An antibody Fv against a LysR-type helix-turn-helix protein

The surface covered by this antibody spanned several helices and a short strand of an HTH lysR-type domain-containing protein from Phyllobacteriaceae. It mixed exposed methionine, valine and leucine side chains with acidic, basic and neutral polar groups. All structures and binding effects described here were computed, and none is an experimental observation.

Target sequence: MDMIEAMKVAVAVARHNSFSSASRDLRLSAASVSRIVADLEADLGVRLFNRTTRQINLTDAGMEFVQKSTCLLEELDLMRSAVRERHDTPAASSTSPA

Starting Fv: VH: QVQLVQSGAEVKKPGSSVKVSCKASGYTISFLEIHWVRQAPGQGLEWMGWITLDSGFTQYNEKFKGRVTITADKSTSTAYMELSSLRSEDTAVYYCARLDPFNGYWGQGTTVTVSS VL: DIQMTQSPSSLSASVGDRVTITCKASQNINKNLAWYQQKPGKAPKSLISSATRLQSGVPSRFSGSGSGTDFTLTISSLQPEDFATYFCQQMRNLPWTFGQGTKVEIK

The predicted pose of the binder on its target:
Amino acid sequence: MDMIEAMKVAVAVARHNSFSSASRDLRLSAASVSRIVADLEADLGVRLFNRTTRQINLTDAGMEFVQKSTCLLEELDLMRSAVRERHDTPAASSTSPA
Amino acid sequence: QVQLVQSGAEVKKPGSSVKVSCKASGYTISFLEIHWVRQAPGQGLEWMGWITLDSGFTQYNEKFKGRVTITADKSTSTAYMELSSLRSEDTAVYYCARLDPFNGYWGQGTTVTVSS
Amino acid sequence: DIQMTQSPSSLSASVGDRVTITCKASQNINKNLAWYQQKPGKAPKSLISSATRLQSGVPSRFSGSGSGTDFTLTISSLQPEDFATYFCQQMRNLPWTFGQGTKVEIK
């Protein structure tokens, strides 16, 4: 299972309160979004979302997972940007790690 | 860490448009969502809409649909809110904010005054 | 649209007092409620998300409770920096809507 993709999907579903809106934002099918969430819940052994006939709500575990996943994904993005900037800087570049 | 810096105050005539900018500092662009919220003098807060900077996905408060356009420039980490056909009741402080279920960072606000 | 009604609209309190502010939603919003603090001339500051989750850096004297339609923000021992206006906000259905605010003033 692609954990980075699964975290992104879970965060988007929580953000939108909707599988369909999340699927449009992510440019994935609604079926794919639903399957990725189900696979993630199976891997974790807990439910992240309660699904009623009319609503999607985070469980307590879902709240924690989405909050921590958001932080981790932001840190991953910062790390990638920092590496790219350090090695893409032209003539004045420094190679010292910082 | 993450900061949202907005463009300066504006005085506008009725019927014109205003475009407010919101520049994000800090490189969290993949998950940066920008909400626009306004506050008329002595009044409460009113949600106008939002954009995700990574995909450009937008949703609007129906009250403003047709008059508000929210856009983003990914290369400068800047979101924009344009409100057209201004009326005196659009006089307010306009905020950009990151408002996901777990985070809340607000810009300093941009005062827009609509007067004849 | 979901209407958010706060009580009281204002209150006077002394440093050290327990302050309770309530927020009522016109329909069930589960725990999709946030609390904000706003001082004059300043942008709002996030205090509580998901009805009960304290934001990072917010003092533990702040707490939120409730689910469904009735929600409470409590300040257990009021400090000088807590004199401000407080807003609730629902994030269940678009458009997101805010309560009208509760002004907490020094007695």
């Amino acid at each position: 299972m692609d954990m980075i993709e699964a975290m992104k999907v879970a965060v988007a579903v929580a953000r939108h309160n909707s599988f369909s809106s999340a699927s449009r934002d992510l440019r994935l099918s609604a079926a794919s979004v639903s399957r990725i969430v189900a696979d993630l819940e199976a891997d974790l052994g807990v439910r992240l979302f309660n699904r009623t006939t009319r609503q999607i709500n985070l469980t307590d575990a879902g709240m924690e997972f989405v909050q921590k996943s958001t932080c981790l994904l932001e840190e991953l993005d910062l790390m990638r940007s920092a590496v790219r900037e350090r090695h893409d800087t032209p003539a004045a570049s420094s190679t010292s790690p910082a | 860490q993450v900061q949202l810096v907005q463009s300066g105050a504006e005085v506008k005539k009725p019927g014109s448009s205003v475009k407010v900018s919101c520049k994000a500092s800090g490189y969290t662009i993949s998950f940066l969502e920008i909400h626009w919220v306004r506050q008329a003098p002595g009044q409460g807060l009113e949600w106008m809409g939002w954009i995700t900077l990574d995909s450009g996905f937008t949703q609007y408060n129906e009250k403003f649909k047709g008059r508000v356009t929210i856009t983003a420039d990914k290369s400068t980490s800047t979101a924009y809110m344009e409100l057209s056909s201004l009326r005196s009741e659009d006089t307010a402080v306009y905020y950009c904010a990151r408002l996901d279920p777990f985070n809340g960072y607000w810009g300093q606000g941009t005062t827009v005054t609509v007067s004849s | 649209d979901i209407q958010m009604t706060q009580s009281p609209s204002s209150l006077s309190a002394s440093v050290g007092d327990r302050v309770t502010i309530t927020c009522k939603a016109s329909q069930n919003i589960n725990k999709n409620l946030a609390w904000y603090q706003q001082k004059p001339g300043k942008a709002p500051k996030s205090l509580i998300s998901s009805a009960t989750r304290l934001q990072s850096g917010v003092p533990s004297r702040f707490s939120g409770s409730g689910s469904g339609t009735d929600f409470t923000l409590t300040i257990s021992s009021l400090q000088p920096e807590d004199f401000a206006t407080y807003f609730c906000q629902q994030m269940r259905n678009l458009p997101w809507t805010f309560g009208q605010g509760t002004k907490v003033e020094i007695k």

Numbering runs sequentially along each chain and follows no antibody scheme. Binder residues carry a VH or VL label, and the rest belong to the target. Each candidate was made from the best design so far, the incumbent, and compared with it.

The first candidate was VH Ile29Asn/Phe31His. VH Ile29 had no stable target contact, while VH Phe31 lay against Lys8 and Leu73. The pair was predicted to be severely damaging, and the Fv could no longer be placed reliably. Two polar replacements may have cost hydrophobic packing, either within the loop or against the target.

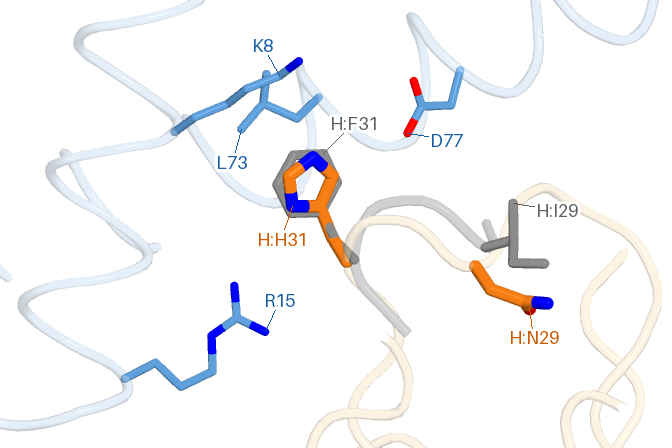
VH Ile29Asn/Phe31His, with old side chains in gray, new ones in orange, and target Lys8, Arg15, Leu73 and Asp77 in blue. The close-ups each come from a single predicted structure, whose polar contacts are dashed; the description keeps to bonds found in a majority of the models.

Next came VH Phe57Arg with VL Arg53Tyr. The phenylalanine rested on His16 and Asp25, and the original arginine on Met63. The predicted effect was very damaging. No dependable complex emerged, so the loss could not be traced to either site.

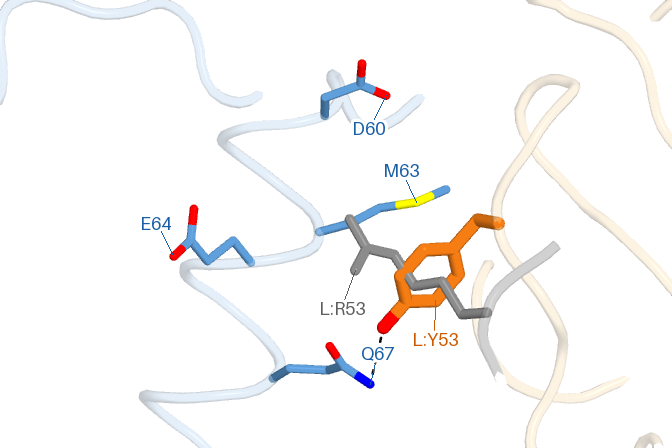
VL Arg53Tyr beside target Asp60, Met63, Glu64 and Gln67.

VH Phe57Trp enlarged the same ring over His16 and Asp25, while VL Arg92His replaced a side chain touching Gln55. Together they were predicted to be damaging, and the binding geometry became uncertain. The indole may have been too bulky, or the histidine too short.

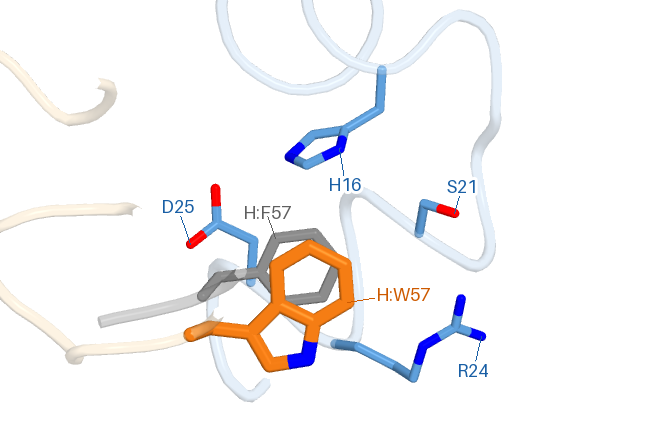
VH Phe57Trp overlaid on the incumbent's pose, near target His16, Ser21, Arg24 and Asp25.

VH Phe57Leu changed the contact with His16 and Asp25 on its own. It was predicted to be severely damaging and gave no trustworthy structure. Since leucine is also hydrophobic, the site probably depended on the flat face or reach of phenylalanine.

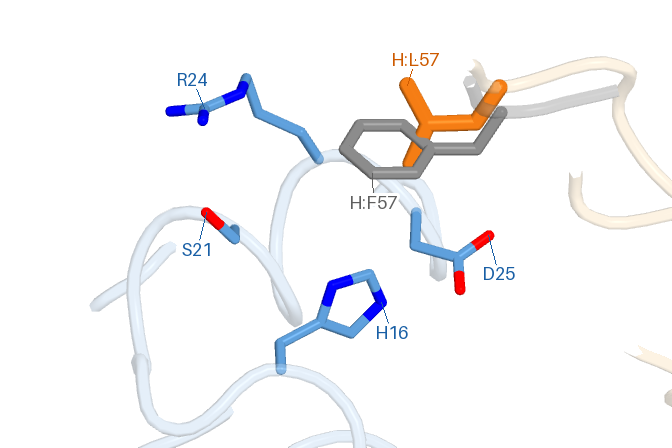
VH Phe57Leu overlaid on the incumbent's pose, with target His16, Ser21, Arg24 and Asp25.

In CDR-L2, VL Ser50Trp replaced a small residue touching Met63. This was predicted to be advantageous, and the candidate became the incumbent. The tryptophan covered both Leu58 and Met63 and hydrogen-bonded to Asp60. Elsewhere, VL Lys31 gained a salt bridge to Asp60, and VL Arg92 a hydrogen bond to the Ile56 backbone. An indole, with its broad nonpolar face and one donor, seemed well suited to a hydrophobic patch bordered by a carboxylate.

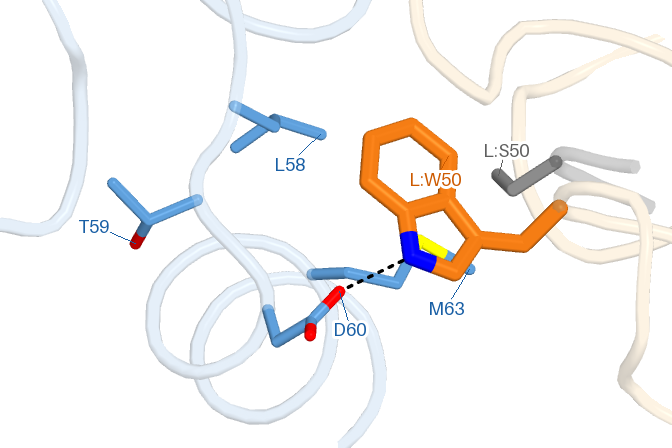
VL Ser50Trp with target Leu58, Thr59, Asp60 and Met63.

On that background, VH Ser55Asn/Arg98Gln altered a serine hydrogen-bonded to Asp25 and an arginine salt-bridged to Glu74. The combination was predicted to be highly damaging, leaving no reliable contacts to inspect. Glutamine cannot form the ion pair, although the asparagine may also have contributed.

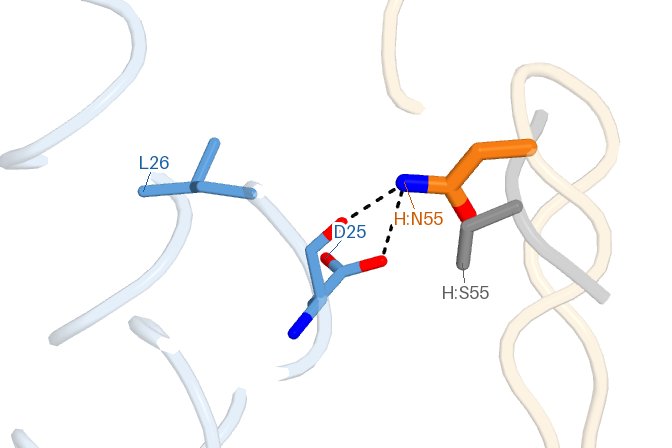
VH Ser55Asn near target Asp25 and Leu26.

VH Ser55Thr/Pro101Glu changed the same partner of Asp25, along with a CDR-H3 proline lying against Met63. The prediction was again severely damaging, with the Fv's position unresolved. Threonine keeps a hydroxyl but adds a branch, and glutamate would free the backbone and bring charge near methionine. Either could have been responsible.

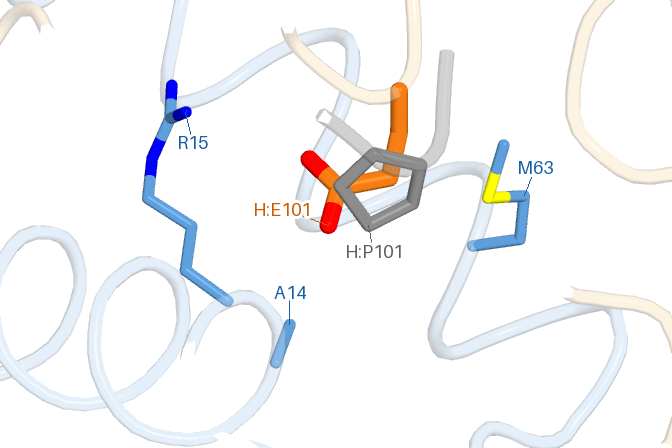
VH Pro101Glu with target Ala14, Arg15 and Met63.

In VH Tyr27Gln/Ser55Leu, the tyrosine had no persistent target contact and the serine bonded to Asp25. This candidate was predicted to be very damaging and could not be placed with confidence. Leucine lacks the bonding hydroxyl, a plausible cause, but VH Ser55 was never replaced alone.

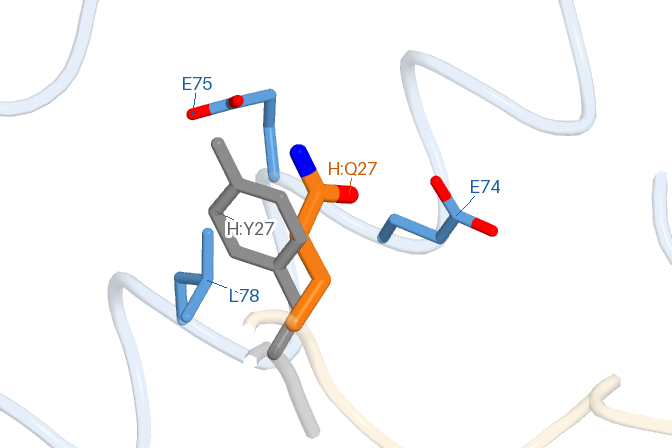
VH Tyr27Gln near target Glu74, Glu75 and Leu78.

VH Ser30Pro replaced a serine that only grazed Asp77 in the incumbent. It was predicted to be damaging. The proline settled against Asp77, but across the interface VL Asn30 lost its packing with Asn57. A stiffer CDR-H1 may have shifted how the whole Fv sat.

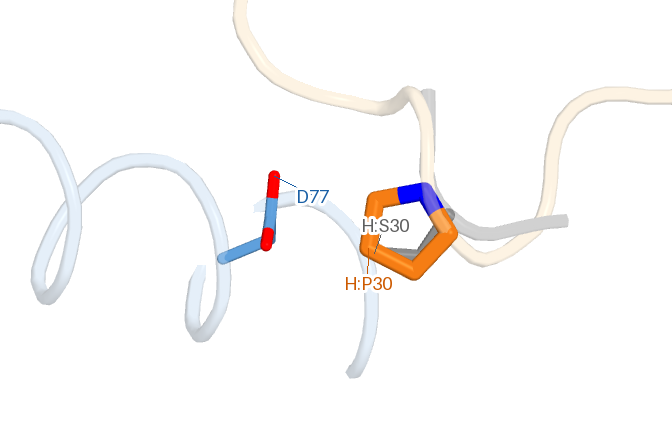
VH Ser30Pro beside target Asp77.

VL Asn93Gly removed a side chain that brushed Gln55. The replacement was predicted to be tolerated, with essentially no change, and was not carried forward. Glycine made no lasting target contact, suggesting that the asparagine had contributed little.

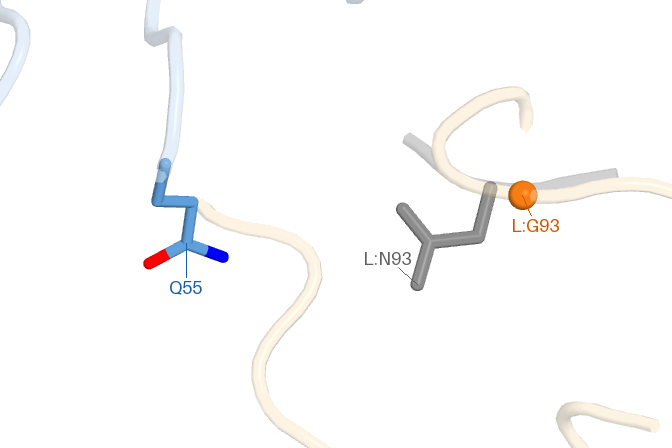
VL Asn93Gly beside target Gln55.

VH Arg98His changed only the salt-bridge partner of Glu74. By prediction it was severely damaging, and no credible binding geometry remained. Histidine is shorter and mostly neutral, so this position probably needed arginine's reach, its charge or both.

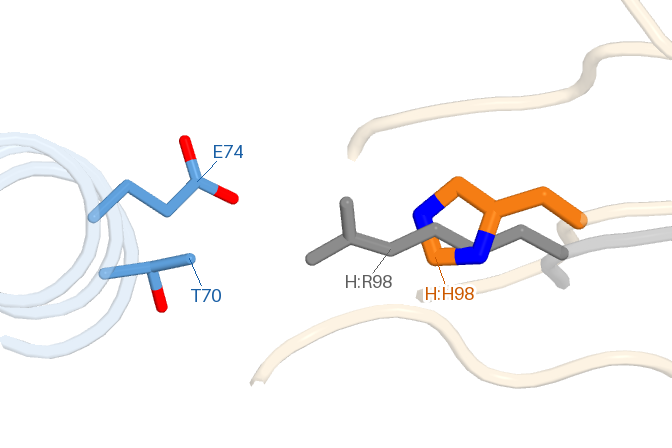
VH Arg98His with target Thr70 and Glu74.

VH Phe31Tyr/Arg98Ser altered that arginine again, together with the phenylalanine that lay on Lys8 and Leu73 and bonded through its backbone to Arg15. The pair was predicted to be highly damaging, with no reliable complex. Losing the Glu74 salt bridge would fit all three replacements of VH Arg98, while the tyrosine's own effect stayed unknown.

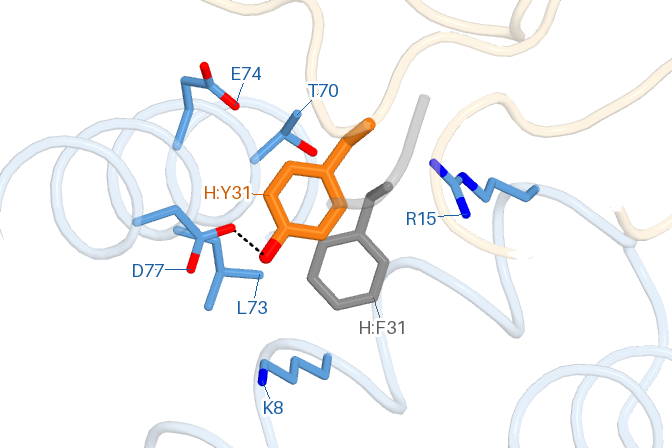
VH Phe31Tyr among target Lys8, Arg15, Leu73 and Asp77.

VH Tyr27Arg/Thr52Ser replaced a tyrosine without a steady target partner and a threonine resting against Arg15. The predicted result was damaging. The new arginine reached Leu78, whereas the serine no longer packed against Arg15 and only skimmed Asp25. Threonine's methyl group may have mattered more than the added contact, or the tyrosine may have supported its own loop.

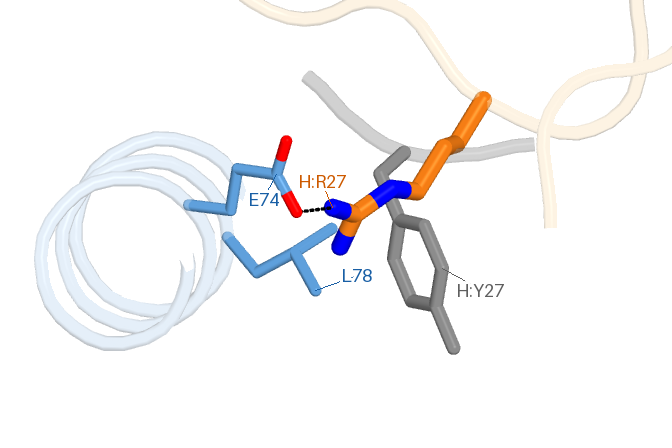
VH Tyr27Arg with target Glu74 and Leu78.

VH Ile29Tyr/Thr52Asp changed the same threonine at Arg15 and an isoleucine that made no regular target contact. It was predicted to be severely damaging, and the new contacts could not be assigned. Aspartate might have been repelled by nearby Asp25, or tyrosine might have crowded CDR-H1.

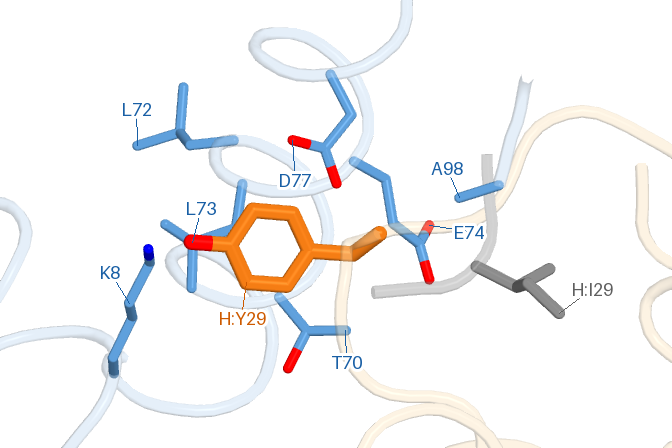
VH Ile29Tyr overlaid on the incumbent's pose, with target Lys8, Leu73, Glu74 and Asp77.

VH Glu33Ser was paired with VL Asn30Trp. The glutamate lay against Arg15 and formed a salt bridge with it, while the asparagine touched Asn57 and bonded to the Leu58 backbone. This candidate was predicted to be strongly advantageous and became the incumbent. The serine scarcely reached Arg15, and the tryptophan rested on Asn57 without the backbone bond. These contacts did not explain so large a gain. The indole may have buried more surface, or the serine may have avoided the cost of burying a carboxylate, but neither was tested alone.

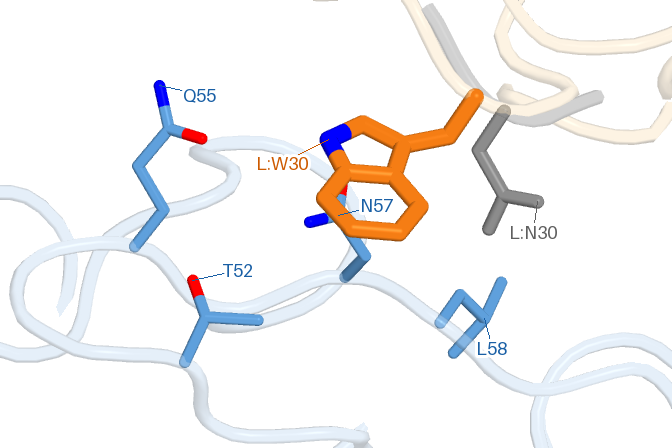
VL Asn30Trp near target Thr52, Gln55, Asn57 and Leu58.

VH Phe31Leu/Asp54Glu replaced the ring on Lys8 and Leu73, along with an aspartate lacking any stable target contact. The pair was predicted to be advantageous, and both replacements were kept. Leucine retained the Leu73 packing and the backbone bond to Arg15 but gave up Lys8, and glutamate found no steady partner. VH Thr52 gained packing against Asp25, and VL Arg92 a bond to the Asn17 backbone. A small resettling of the interface seemed likely, though either replacement could have caused it.

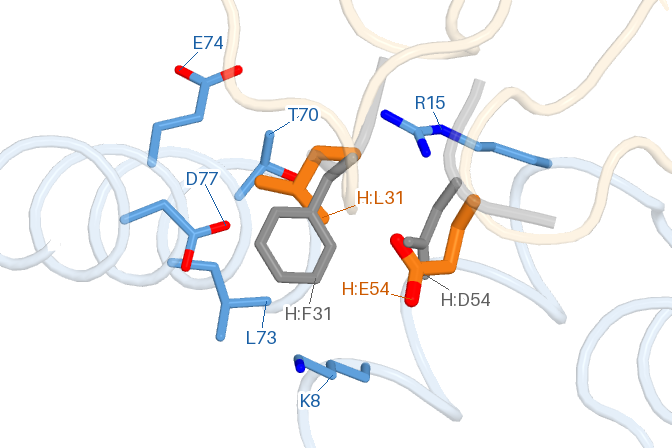
VH Phe31Leu/Asp54Glu with target Lys8, Arg15, Leu73 and Asp77.

That candidate was the best overall, carrying VH Phe31Leu/Glu33Ser/Asp54Glu and VL Asn30Trp/Ser50Trp. Relative to the start, the set was predicted to be strongly advantageous, and its interface was modelled with confidence.

Final Fv: VH: QVQLVQSGAEVKKPGSSVKVSCKASGYTISLLSIHWVRQAPGQGLEWMGWITLESGFTQYNEKFKGRVTITADKSTSTAYMELSSLRSEDTAVYYCARLDPFNGYWGQGTTVTVSS VL: DIQMTQSPSSLSASVGDRVTITCKASQNIWKNLAWYQQKPGKAPKSLISWATRLQSGVPSRFSGSGSGTDFTLTISSLQPEDFATYFCQQMRNLPWTFGQGTKVEIK

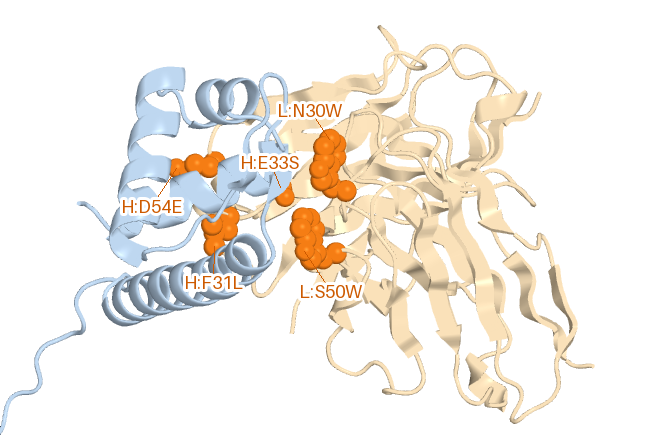
The final complex, with the target in pale blue, the Fv in pale orange and side chains that differ from the start as orange spheres.

For this target, the predictions favored keeping VH Phe57 against His16, Arg24 and Asp25, and a long positive side chain, VH Arg98, opposite Glu74. Single replacements supported both. In the final model, the small hydroxyl residues VH Thr52 and VH Ser55 bonded to Asp25, and VH Ser30 to Asp77. Arg15 met VH Trp50 and the charge of VH Asp100. Nonpolar packing came from VH Leu31 on Leu73, VH Pro101 on Met63, and VH Phe102 along the helix from Met63 to Thr70.

In VL, the predictions favored a large aromatic with a donor, VL Trp50, over Leu58, Met63 and Asp60. VL Lys31 paired with Asp60, and VL Asn32 and VL Arg92 supplied hydrogen bonds around Asn17 and Asn57. VL Trp30 and the small VH Ser33 were favored as a pair. The predictions argued against replacing VH Phe57 or VH Arg98, against proline in place of VH Ser30 and, on the weaker evidence of paired replacements, against disturbing VH Tyr27, VH Ile29, VH Thr52, VH Ser55 or VH Pro101.